Reading a predicted interface between a small helical binder and a MarR-family regulator

The starting design is a minibinder of 94 residues, a compact bundle of helices. It sits against one face of its target, a MarR family transcriptional regulator from Rhodospirillales. Proteins of this family typically bind DNA and control transcription. Both the structures and the effects described here are computed by a prediction model, and no experiment has confirmed any of them.

Target sequence: MPGPRDRPTTQNGGPMLQLDSFIPYRINVLAKRISKALATRYQEQFGISVPEWRVLAILGREQPLSSNDLVERSQMDKAKVSRAVAALVDRGFLSRAVHPDDQRLLQLRFTAAGRALYERIAPLALAWQQQLLDALPPDDRAALTRLIDRMEERLREMDGV
Starting binder sequence: SGLDSVRRLVLEAIRKASPRRRRRLRRKLDDVERALDSGGSRAEVLDLLRRALFVIARDDDDFDNVMSVLERADPGAIRAFVEFMRRALDRAEQ

Structure prediction before any mutation:
């Protein structure tokens, strides 16, 4: 990241990104730091990578899902999803079954071991979130959620219009 | 690439790790070595190696690369890799 005094300003006032105040940059960096910090609560203890946890978390909300469903919901590239799914299947946490309505589609769901694993990790993730947010007054926590929702809604309006 | 390139990745991760993380990695390697010495299954040994590598993992792609090589390695190569990691830890501490 360049230093704040490294960048010239153009004569005609052309915009110059100040990354410390550029919201898309700030959010991206924060999200990566959150993901890394949260991962310390499960990676070593359970042998689960960040992509693998994301697959488990999505399936914990809704299953069965295809690999394409997982790509769409996870915001991970297809290769990363494929490797995570393969690892979870090989380790006995997910099962594959042919979709009952289309034999070419494979559906993924928890095995008993996968459900038990999810039920062990999910409370740790929730406790970590609580720890992260403890420094914020309740009104600020509510505002954070609301502002995130409004930004996502605005993005949909900008894409849809 | 082969075993040499993943050794370089792990060596660099160990060098950059804090003393606290290096001590945790050493303890995790003890678990791997006990499993190898007691005739533990391949699946058990690889699971313990995954947990150990997460102590120093910096990047998901690097972790995946290291594990893909180890998952194809024979037991002697796995033991040699564990010995490599222990030597790297020894050098980093002194």
């Amino acid at each position: 990241m360049p230093g704040p005094r490294d960048r010239p300003t153009t004569q005609n006032g052309g915009p110059m990104l100040q990354l410390d105040s550029f919201i898309p940059y700030r959010i991206n960096v924060l999200a990566k730091r959150i993901s890394k910090a949260l991962a310390t609560r499960y990676q070593e203890q359970f042998g689960i990578s960040v992509p693998e946890w994301r697959v488990l978390a999505i399936l914990g909300r809704e299953q069965p899902l295809s690999s394409n469903d997982l790509v769409e919901r996870s915001q991970m590239d297809k290769a990363k999803v494929s490797r995570a799914v393969a690892a979870l299947v090989d380790r006995g946490f997910l099962s594959r079954a042919v979709h009952p309505d289309d034999q070419r589609l494979l559906q993924l769901r928890f095995t008993a071991a996968g459900r038990a694993l999810y039920e062990r990790i999910a409370p740790l993730a929730l406790a970590w979130q609580q720890q992260l947010l403890d420094a914020l007054p309740p009104d600020d926590r509510a505002a954070l959620t609301r502002l995130i929702d409004r930004m996502e809604e605005r993005l949909r309006e900008m894409d849809g219009v | 690439s082969g075993l040499d390139s993943v050794r370089r990745l792990v060596l660099e991760a160990i060098r950059k790790a804090s003393p606290r993380r290096r001590r945790r990695l050493r303890r995790k390697l003890d678990d791997v070595e006990r499993a190898l010495d007691s005739g533990g299954s391949r699946a058990e040994v690889l699971d313990l190696l995954r947990r150990a590598l997460f102590v120093i993992a910096r990047d998901d792609d690097d972790f995946d690369n290291v594990m893909s090589v180890l998952e194809r390695a024979d037991p002697g190569a796995i033991r040699a890799f564990v010995e490599f990691m222990r030597r790297a830890l020894d050098r980093a501490e002194q």

The binder meets the target through its second, third and fourth helices. On helix 3, binder Phe54 lies against a stretch of target running from Gln43 to Ser49, where a helix gives way to a loop. Around it, binder Arg50 and Arg51 hydrogen-bond to the target's backbone at Gly47 and Gln45, and Arg50 also forms a salt bridge with target Glu52. Binder Arg24 pairs with target Glu44, and binder Asp47 with target Arg91. On helix 4, binder Asp61 and Asp64 face the target's basic Lys80 and Arg83. The face is therefore mixed: acidic and basic patches around a small, partly greasy center.

Each round tests one or two edits on the best design so far, called the reference. An edit is carried forward only if the new design is predicted to do better.

The first round makes a single edit on helix 4 of the binder, Ser68 to Asp. The entry for Ser68 to Asp lists its predicted effect on binding as strongly unfavorable. Ser68 has no lasting contact with the target, and the model settles on no reliable placement for the variant. An acid near target Arg83 sounds reasonable on charge, so the contacts leave this result unexplained. The starting design remains the reference.

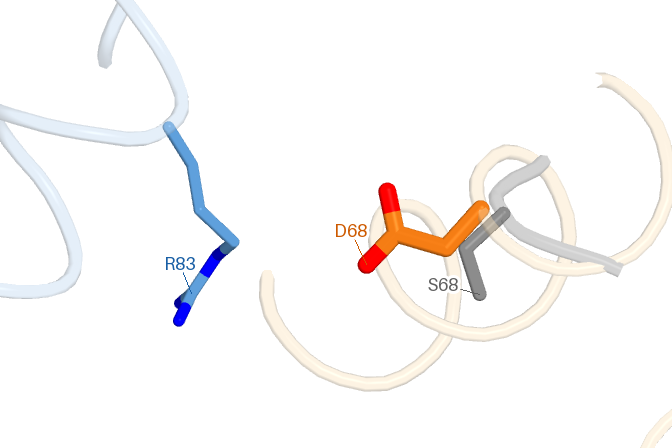
Binder Ser68 to Asp beside target Arg83, with the old side chain gray, the new one orange and the target blue. Dashes in these pictures mark polar contacts in a single prediction; the text counts only contacts that most of the models share.

The second round pairs Arg24 to Asn on helix 2 with Asp47 to Glu on helix 3. What the pair does to predicted binding is weaken it, by a large margin. Arg24 had a salt bridge with target Glu44, and Asp47 one with target Arg91. Asparagine is neutral and cannot replace the first; glutamate keeps its charge but is longer. Either change may matter, and the pair cannot be separated. The reference stands.

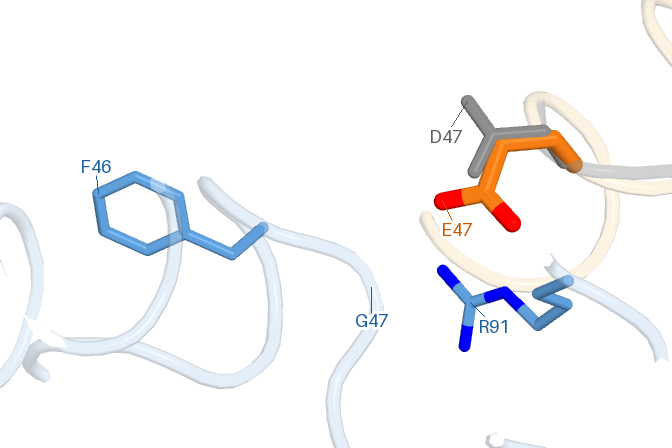
Binder Asp47 to Glu, laid onto the earlier design's pose, with target Phe46, Gly47 and Arg91.

The third round combines Glu33 to Arg on helix 2 with Arg58 to Asp in a loop, reversing the charge at both sites. Relative to the reference, the pair is predicted to disfavor complex formation with the target, clearly though not drastically. Neither original residue holds a steady contact with the target, and the variant's pose is unreliable, so the contacts do not say why. Neither edit is kept.

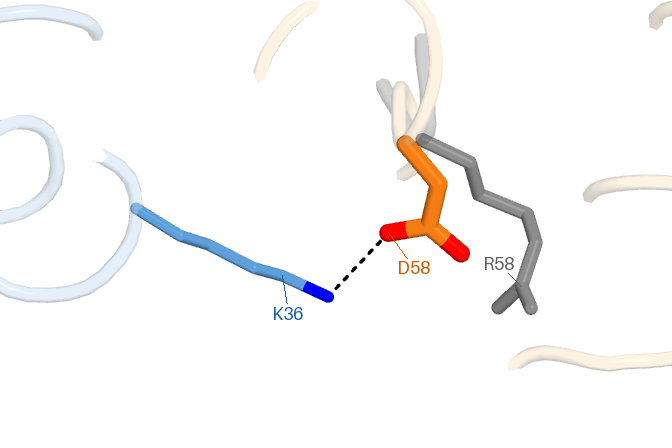
Binder Arg58 to Asp, with target Lys36.

The fourth round changes one residue in the middle of helix 3, Arg50 to Gln. The entry for Arg50 to Gln lists its predicted effect on binding as strongly unfavorable. Arg50 hydrogen-bonds to the backbone of target Gly47, forms a salt bridge with target Glu52 and lies along target Arg91 despite their like charges. Glutamine is polar but neutral, so it cannot supply the salt bridge, which probably contributes to the loss. Arg50 stays.

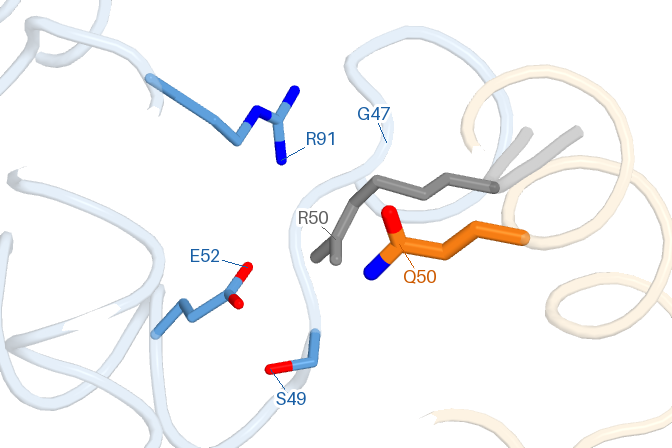
Binder Arg50 to Gln, with target Gly47, Ser49, Glu52 and Arg91.

The fifth round returns to that position with Arg50 to Lys, which preserves the positive charge. What Arg50 to Lys does to predicted binding is weaken it, again by a large margin. Charge alone, then, does not seem to be enough. Arginine's broad head group can make several hydrogen bonds at once, and that may be what serves both target Gly47 and target Glu52. The reference is unchanged.

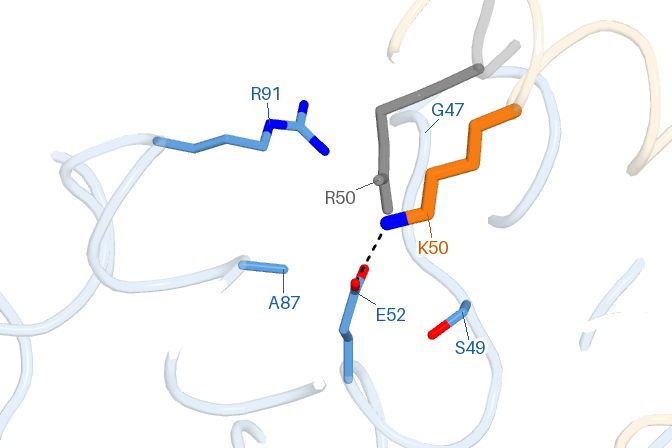
Binder Arg50 to Lys, with target Gly47, Ser49, Glu52, Ala87 and Arg91.

The sixth round joins Lys28 to His on helix 2 with Asp64 to Tyr on helix 4. Relative to the reference, the pair is predicted to favor complex formation with the target, by a clear margin. Lys28 had only a faint contact with target Glu44, whereas His28 hydrogen-bonds to it. Asp64 gives up its salt bridge with target Arg83, but Tyr64 still lies against that residue, rests on target Glu52 and hydrogen-bonds to target Ser49 and Glu52. Nearby, binder Phe63 now touches target Ser49. The added contacts may explain the gain, though not how the two edits share it. Both are carried forward.

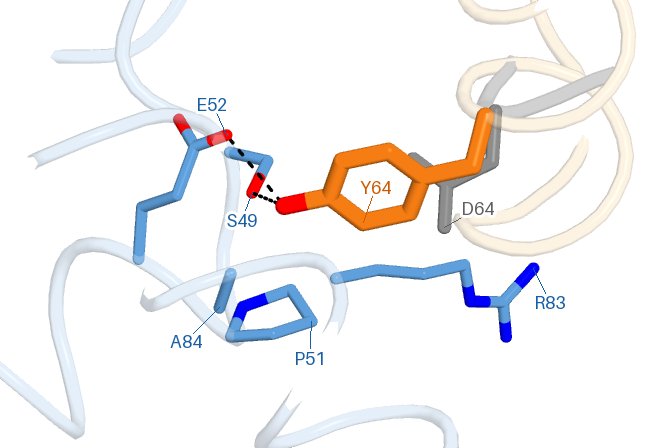
Binder Asp64 to Tyr, with target Ser49, Pro51, Glu52, Arg83 and Ala84.

The seventh round makes two edits on helix 3, Arg51 to Glu and Val55 to His. The entry for this pair lists its predicted effect on binding as strongly unfavorable. Arg51 hydrogen-bonds to the target's backbone at Glu44 and Gln45 and covers target Phe46, while Val55 rests on target Glu44. Glutamate would put a negative charge close to target Glu44, a likely source of repulsion, but the share due to His55 is unknown. Neither is kept.

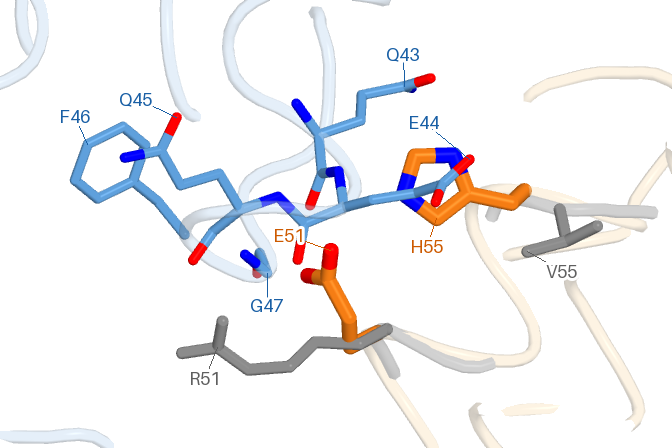
Binder Arg51 to Glu and Val55 to His, laid onto the earlier design's pose, with target Gln43, Glu44, Gln45, Phe46 and Gly47.

The eighth round sets Arg50 to Glu on helix 3 beside Tyr64 to Glu on helix 4. What this pair does to predicted binding is weaken it, by a large margin. Both original residues contact target Glu52, through a salt bridge from Arg50 and a hydrogen bond from Tyr64. Two new acids near that acid would be expected to repel it, though the pose is too uncertain to show this. The reference keeps Arg50 and Tyr64.

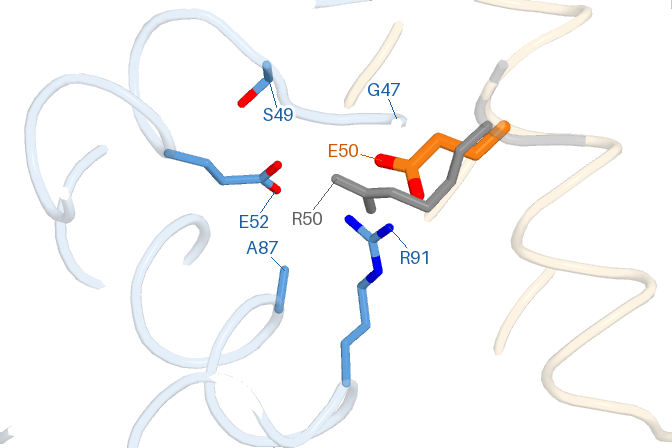
Binder Arg50 to Glu, laid onto the earlier design's pose, with target Gly47, Ser49, Glu52, Ala87 and Arg91.

The ninth round trims one side chain on helix 3, Val55 to Ala. Relative to the reference, Val55 to Ala is predicted to favor complex formation with the target, by a clear margin. Ala55 still touches target Glu44, as Val55 did. Binder Arg24 and Phe54 gain contact with that same glutamate, and binder Tyr64 with target Ser49. The smaller side chain may let its neighbors sit closer. Ala55 joins the reference.

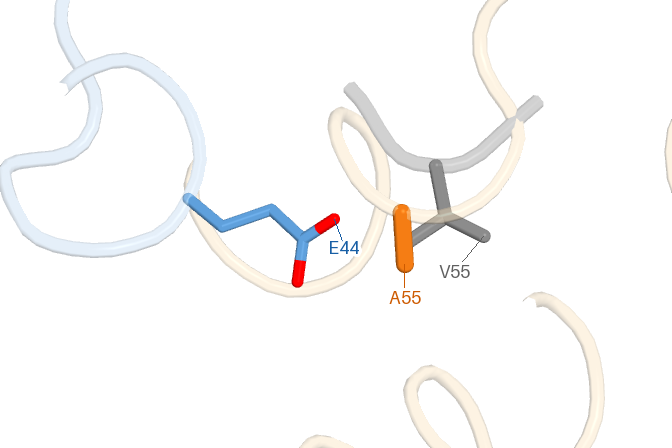
Binder Val55 to Ala, with target Glu44.

The tenth round replaces an acid at the target-facing side of helix 4, Asp60 to Leu. The entry for Asp60 to Leu lists its predicted effect on binding as strongly unfavorable. Asp60 lies against target Pro51, a contact that a greasy leucine might be expected to keep. With no dependable pose for the variant, the contacts do not account for the drop. Asp60 stays.

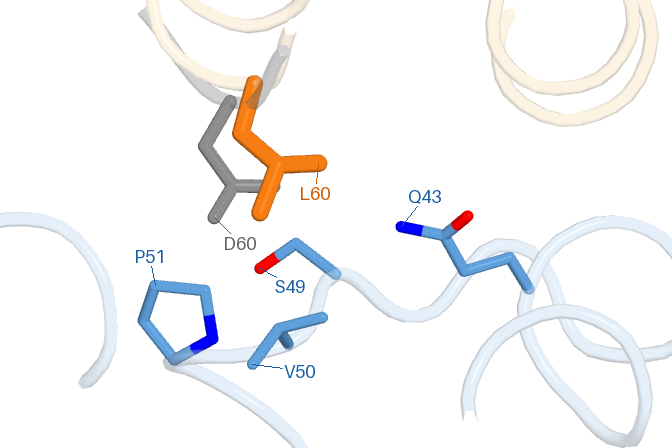
Binder Asp60 to Leu, laid onto the earlier design's pose, with target Gln43, Ser49, Val50 and Pro51.

The eleventh round edits the center of the interface, Phe54 to Thr on helix 3. What Phe54 to Thr does to predicted binding is weaken it, by a large margin. Phe54 reaches target Gln43, Glu44, Gly47, Ile48 and Ser49. Threonine is much smaller and has no ring, so it probably cannot cover the same surface. Phe54 remains.

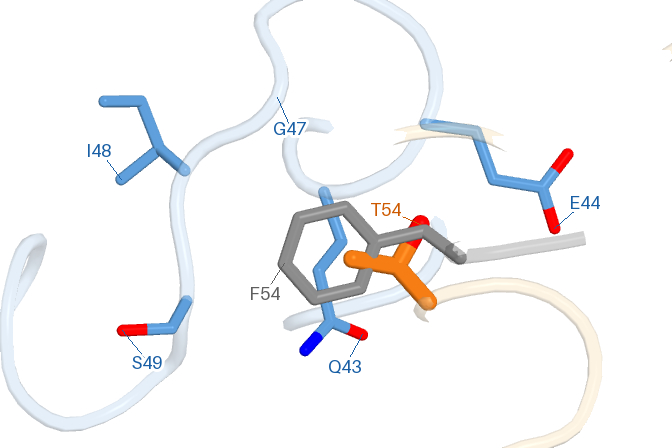
Binder Phe54 to Thr, with target Gln43, Glu44, Gly47, Ile48 and Ser49.

The twelfth round keeps a ring at that position with Phe54 to Tyr and adds Asn65 to Asp on helix 4. Relative to the reference, the pair is predicted to disfavor complex formation with the target, strongly. Tyr54 keeps most of the old contacts but loses target Ile48, and Asp65 only grazes target Arg83. Elsewhere, binder Arg50 loses both its hydrogen bond to Gly47 and its salt bridge with Glu52, and binder Asp61 loses its salt bridge with Arg83. Those losses may outweigh some new contacts from Arg58 and Asp60, but they cannot be assigned to either edit. Neither is kept.

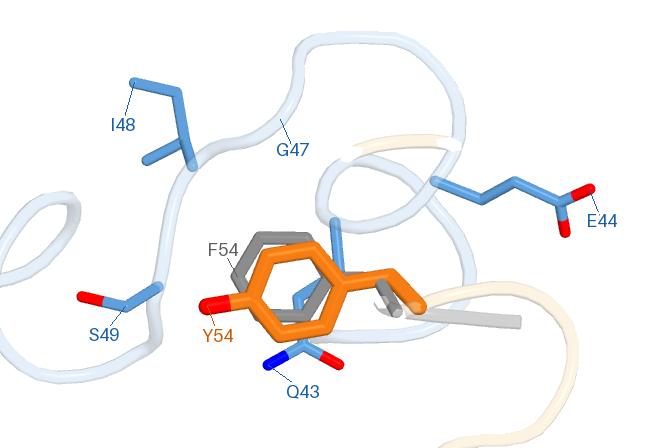
Binder Phe54 to Tyr, with target Gln43, Glu44, Gly47, Ile48 and Ser49.

The thirteenth round changes two charged residues on helix 3, Asp47 to Tyr and Arg51 to Asp. The entry for this pair lists its predicted effect on binding as strongly unfavorable. Tyrosine cannot form the salt bridge that Asp47 has with target Arg91, and aspartate at 51 brings a negative charge near target Glu44. Either could plausibly hurt, and the two are not separated. The reference holds.

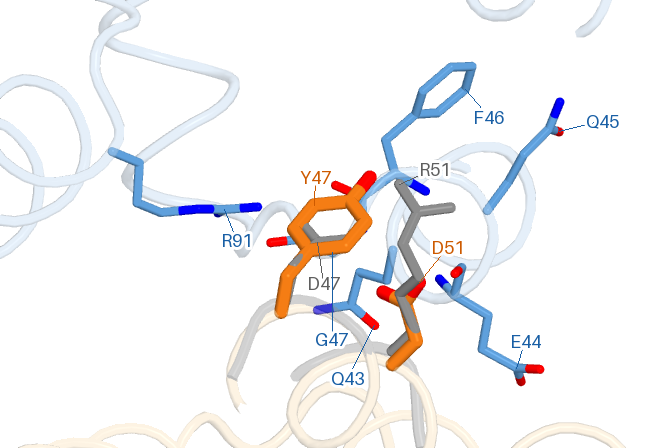
Binder Asp47 to Tyr and Arg51 to Asp, laid onto the earlier design's pose, with target Gln43, Glu44, Gln45, Phe46, Gly47 and Arg91.

The fourteenth round brings back Ser68 to Asp, now together with Ala57 to Ile in a loop. What the pair does to predicted binding is strengthen it, by a large margin. Asp68 forms a salt bridge with target Arg83, and binder Asp61 gains one with target Lys80. Ile57, like Ala57, has no steady contact with the target. Opposite charges may account for part of the gain, but the same Asp68 fared badly in the starting design, so either Ile57 or the intervening edits could be what makes the difference. Both edits are carried forward.

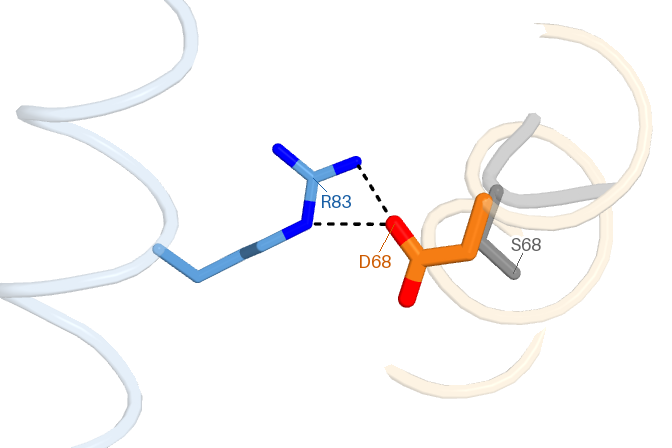
Binder Ser68 to Asp, with target Arg83.

The fifteenth round removes a single hydroxyl group on helix 4, Tyr64 to Phe. Relative to the reference, Tyr64 to Phe is predicted to disfavor complex formation with the target, strongly. Phe64 still lies against target Arg83 and now meets Pro51, but the hydrogen bonds to target Ser49 and Glu52 are gone. Losing that polar group is the likeliest reason. Tyr64 stays.

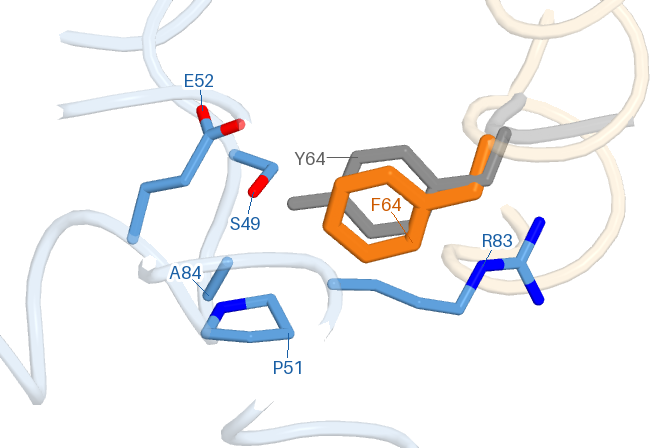
Binder Tyr64 to Phe, with target Ser49, Pro51, Glu52, Arg83 and Ala84.

The sixteenth round edits two neighboring acids on helix 4, Asp60 to Tyr and Asp61 to Glu. The entry for this pair lists its predicted effect on binding as strongly unfavorable. Asp60 rests on target Pro51 and Asp61 pairs with target Lys80. Tyrosine is far bulkier than aspartate and may not fit, while glutamate keeps the charge on a longer chain; which matters more is unclear. Both aspartates stay.

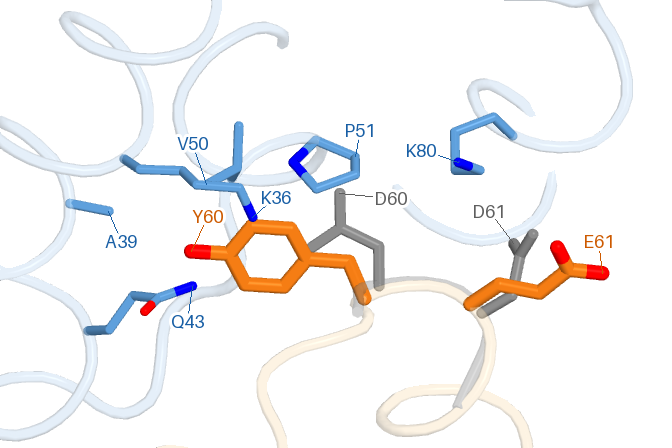
Binder Asp60 to Tyr and Asp61 to Glu, laid onto the earlier design's pose, with target Lys36, Ala39, Gln43, Val50, Pro51 and Lys80.

The seventeenth round pairs Phe54 to Tyr on helix 3 with Asp61 to Glu on helix 4. What the pair does to predicted binding is weaken it, by a large margin. Tyr54 touches all the target residues that Phe54 did, and Glu61 trades target Lys80 for Arg83. Yet binder Arg50 again loses its contacts with target Gly47 and Glu52, which may be the costly part. Neither edit is kept.

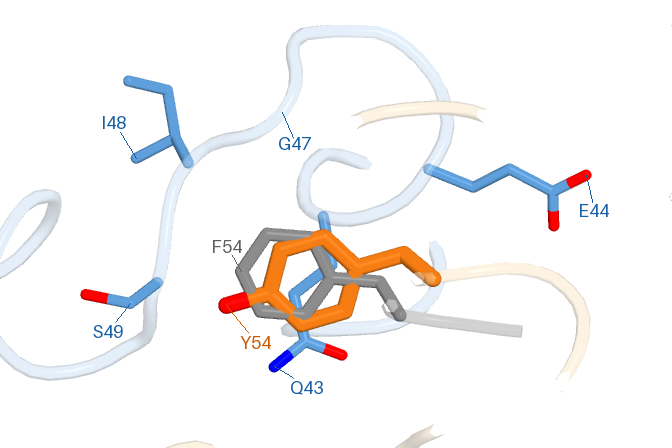
Binder Phe54 to Tyr, with target Gln43, Glu44, Gly47, Ile48 and Ser49.

The best design overall is therefore the reference from round fourteen. It carries His28, Ala55, Ile57, Tyr64 and Asp68, and is predicted to do far better than the starting design.

Final binder sequence: SGLDSVRRLVLEAIRKASPRRRRRLRRHLDDVERALDSGGSRAEVLDLLRRALFAIIRDDDDFYNVMDVLERADPGAIRAFVEFMRRALDRAEQ

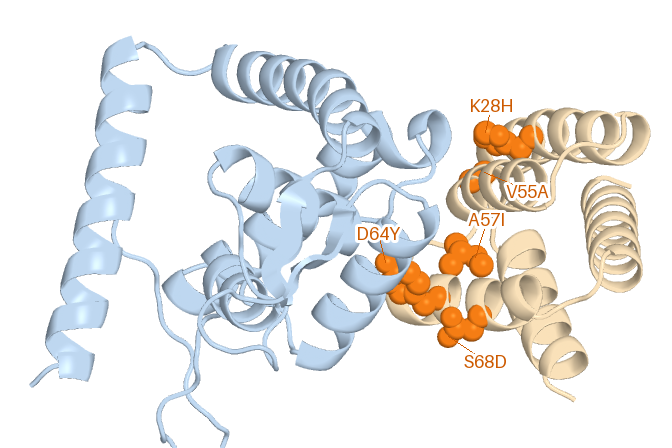
The whole final complex, with the target pale blue, the binder pale orange, and the side chains that differ from the start as orange spheres.

What the predictions favor on this target is a ring at the center with well-matched charges around it. Position 54 calls for phenylalanine: threonine alone did far worse, and tyrosine did too, though only ever in company with another edit. Position 50 calls for arginine, since neither glutamine nor lysine could stand in for it beside target Gly47 and Glu52. Position 64 favors tyrosine, whose hydroxyl seems to matter as much as its ring. Position 55 favors a small alanine over valine.

Charge should oppose charge. Near target Glu44, the predictions favor basic Arg24 and Arg51, with His28 as a hydrogen-bonding partner; near target Arg91, Asp47; near target Lys80 and Arg83, Asp61 and Asp68. The evidence at these positions comes mostly from paired edits, so it is suggestive rather than clean, and Asp68 helped only in the later design alongside Ile57. Asp60 is also best left alone, for reasons the contacts do not reveal.

The changes to avoid are acids facing target Glu44 or Glu52, a shortened side chain at 54, and the assumption that a similar residue will do the same job. Lysine for arginine and phenylalanine for tyrosine were both small changes with large predicted costs.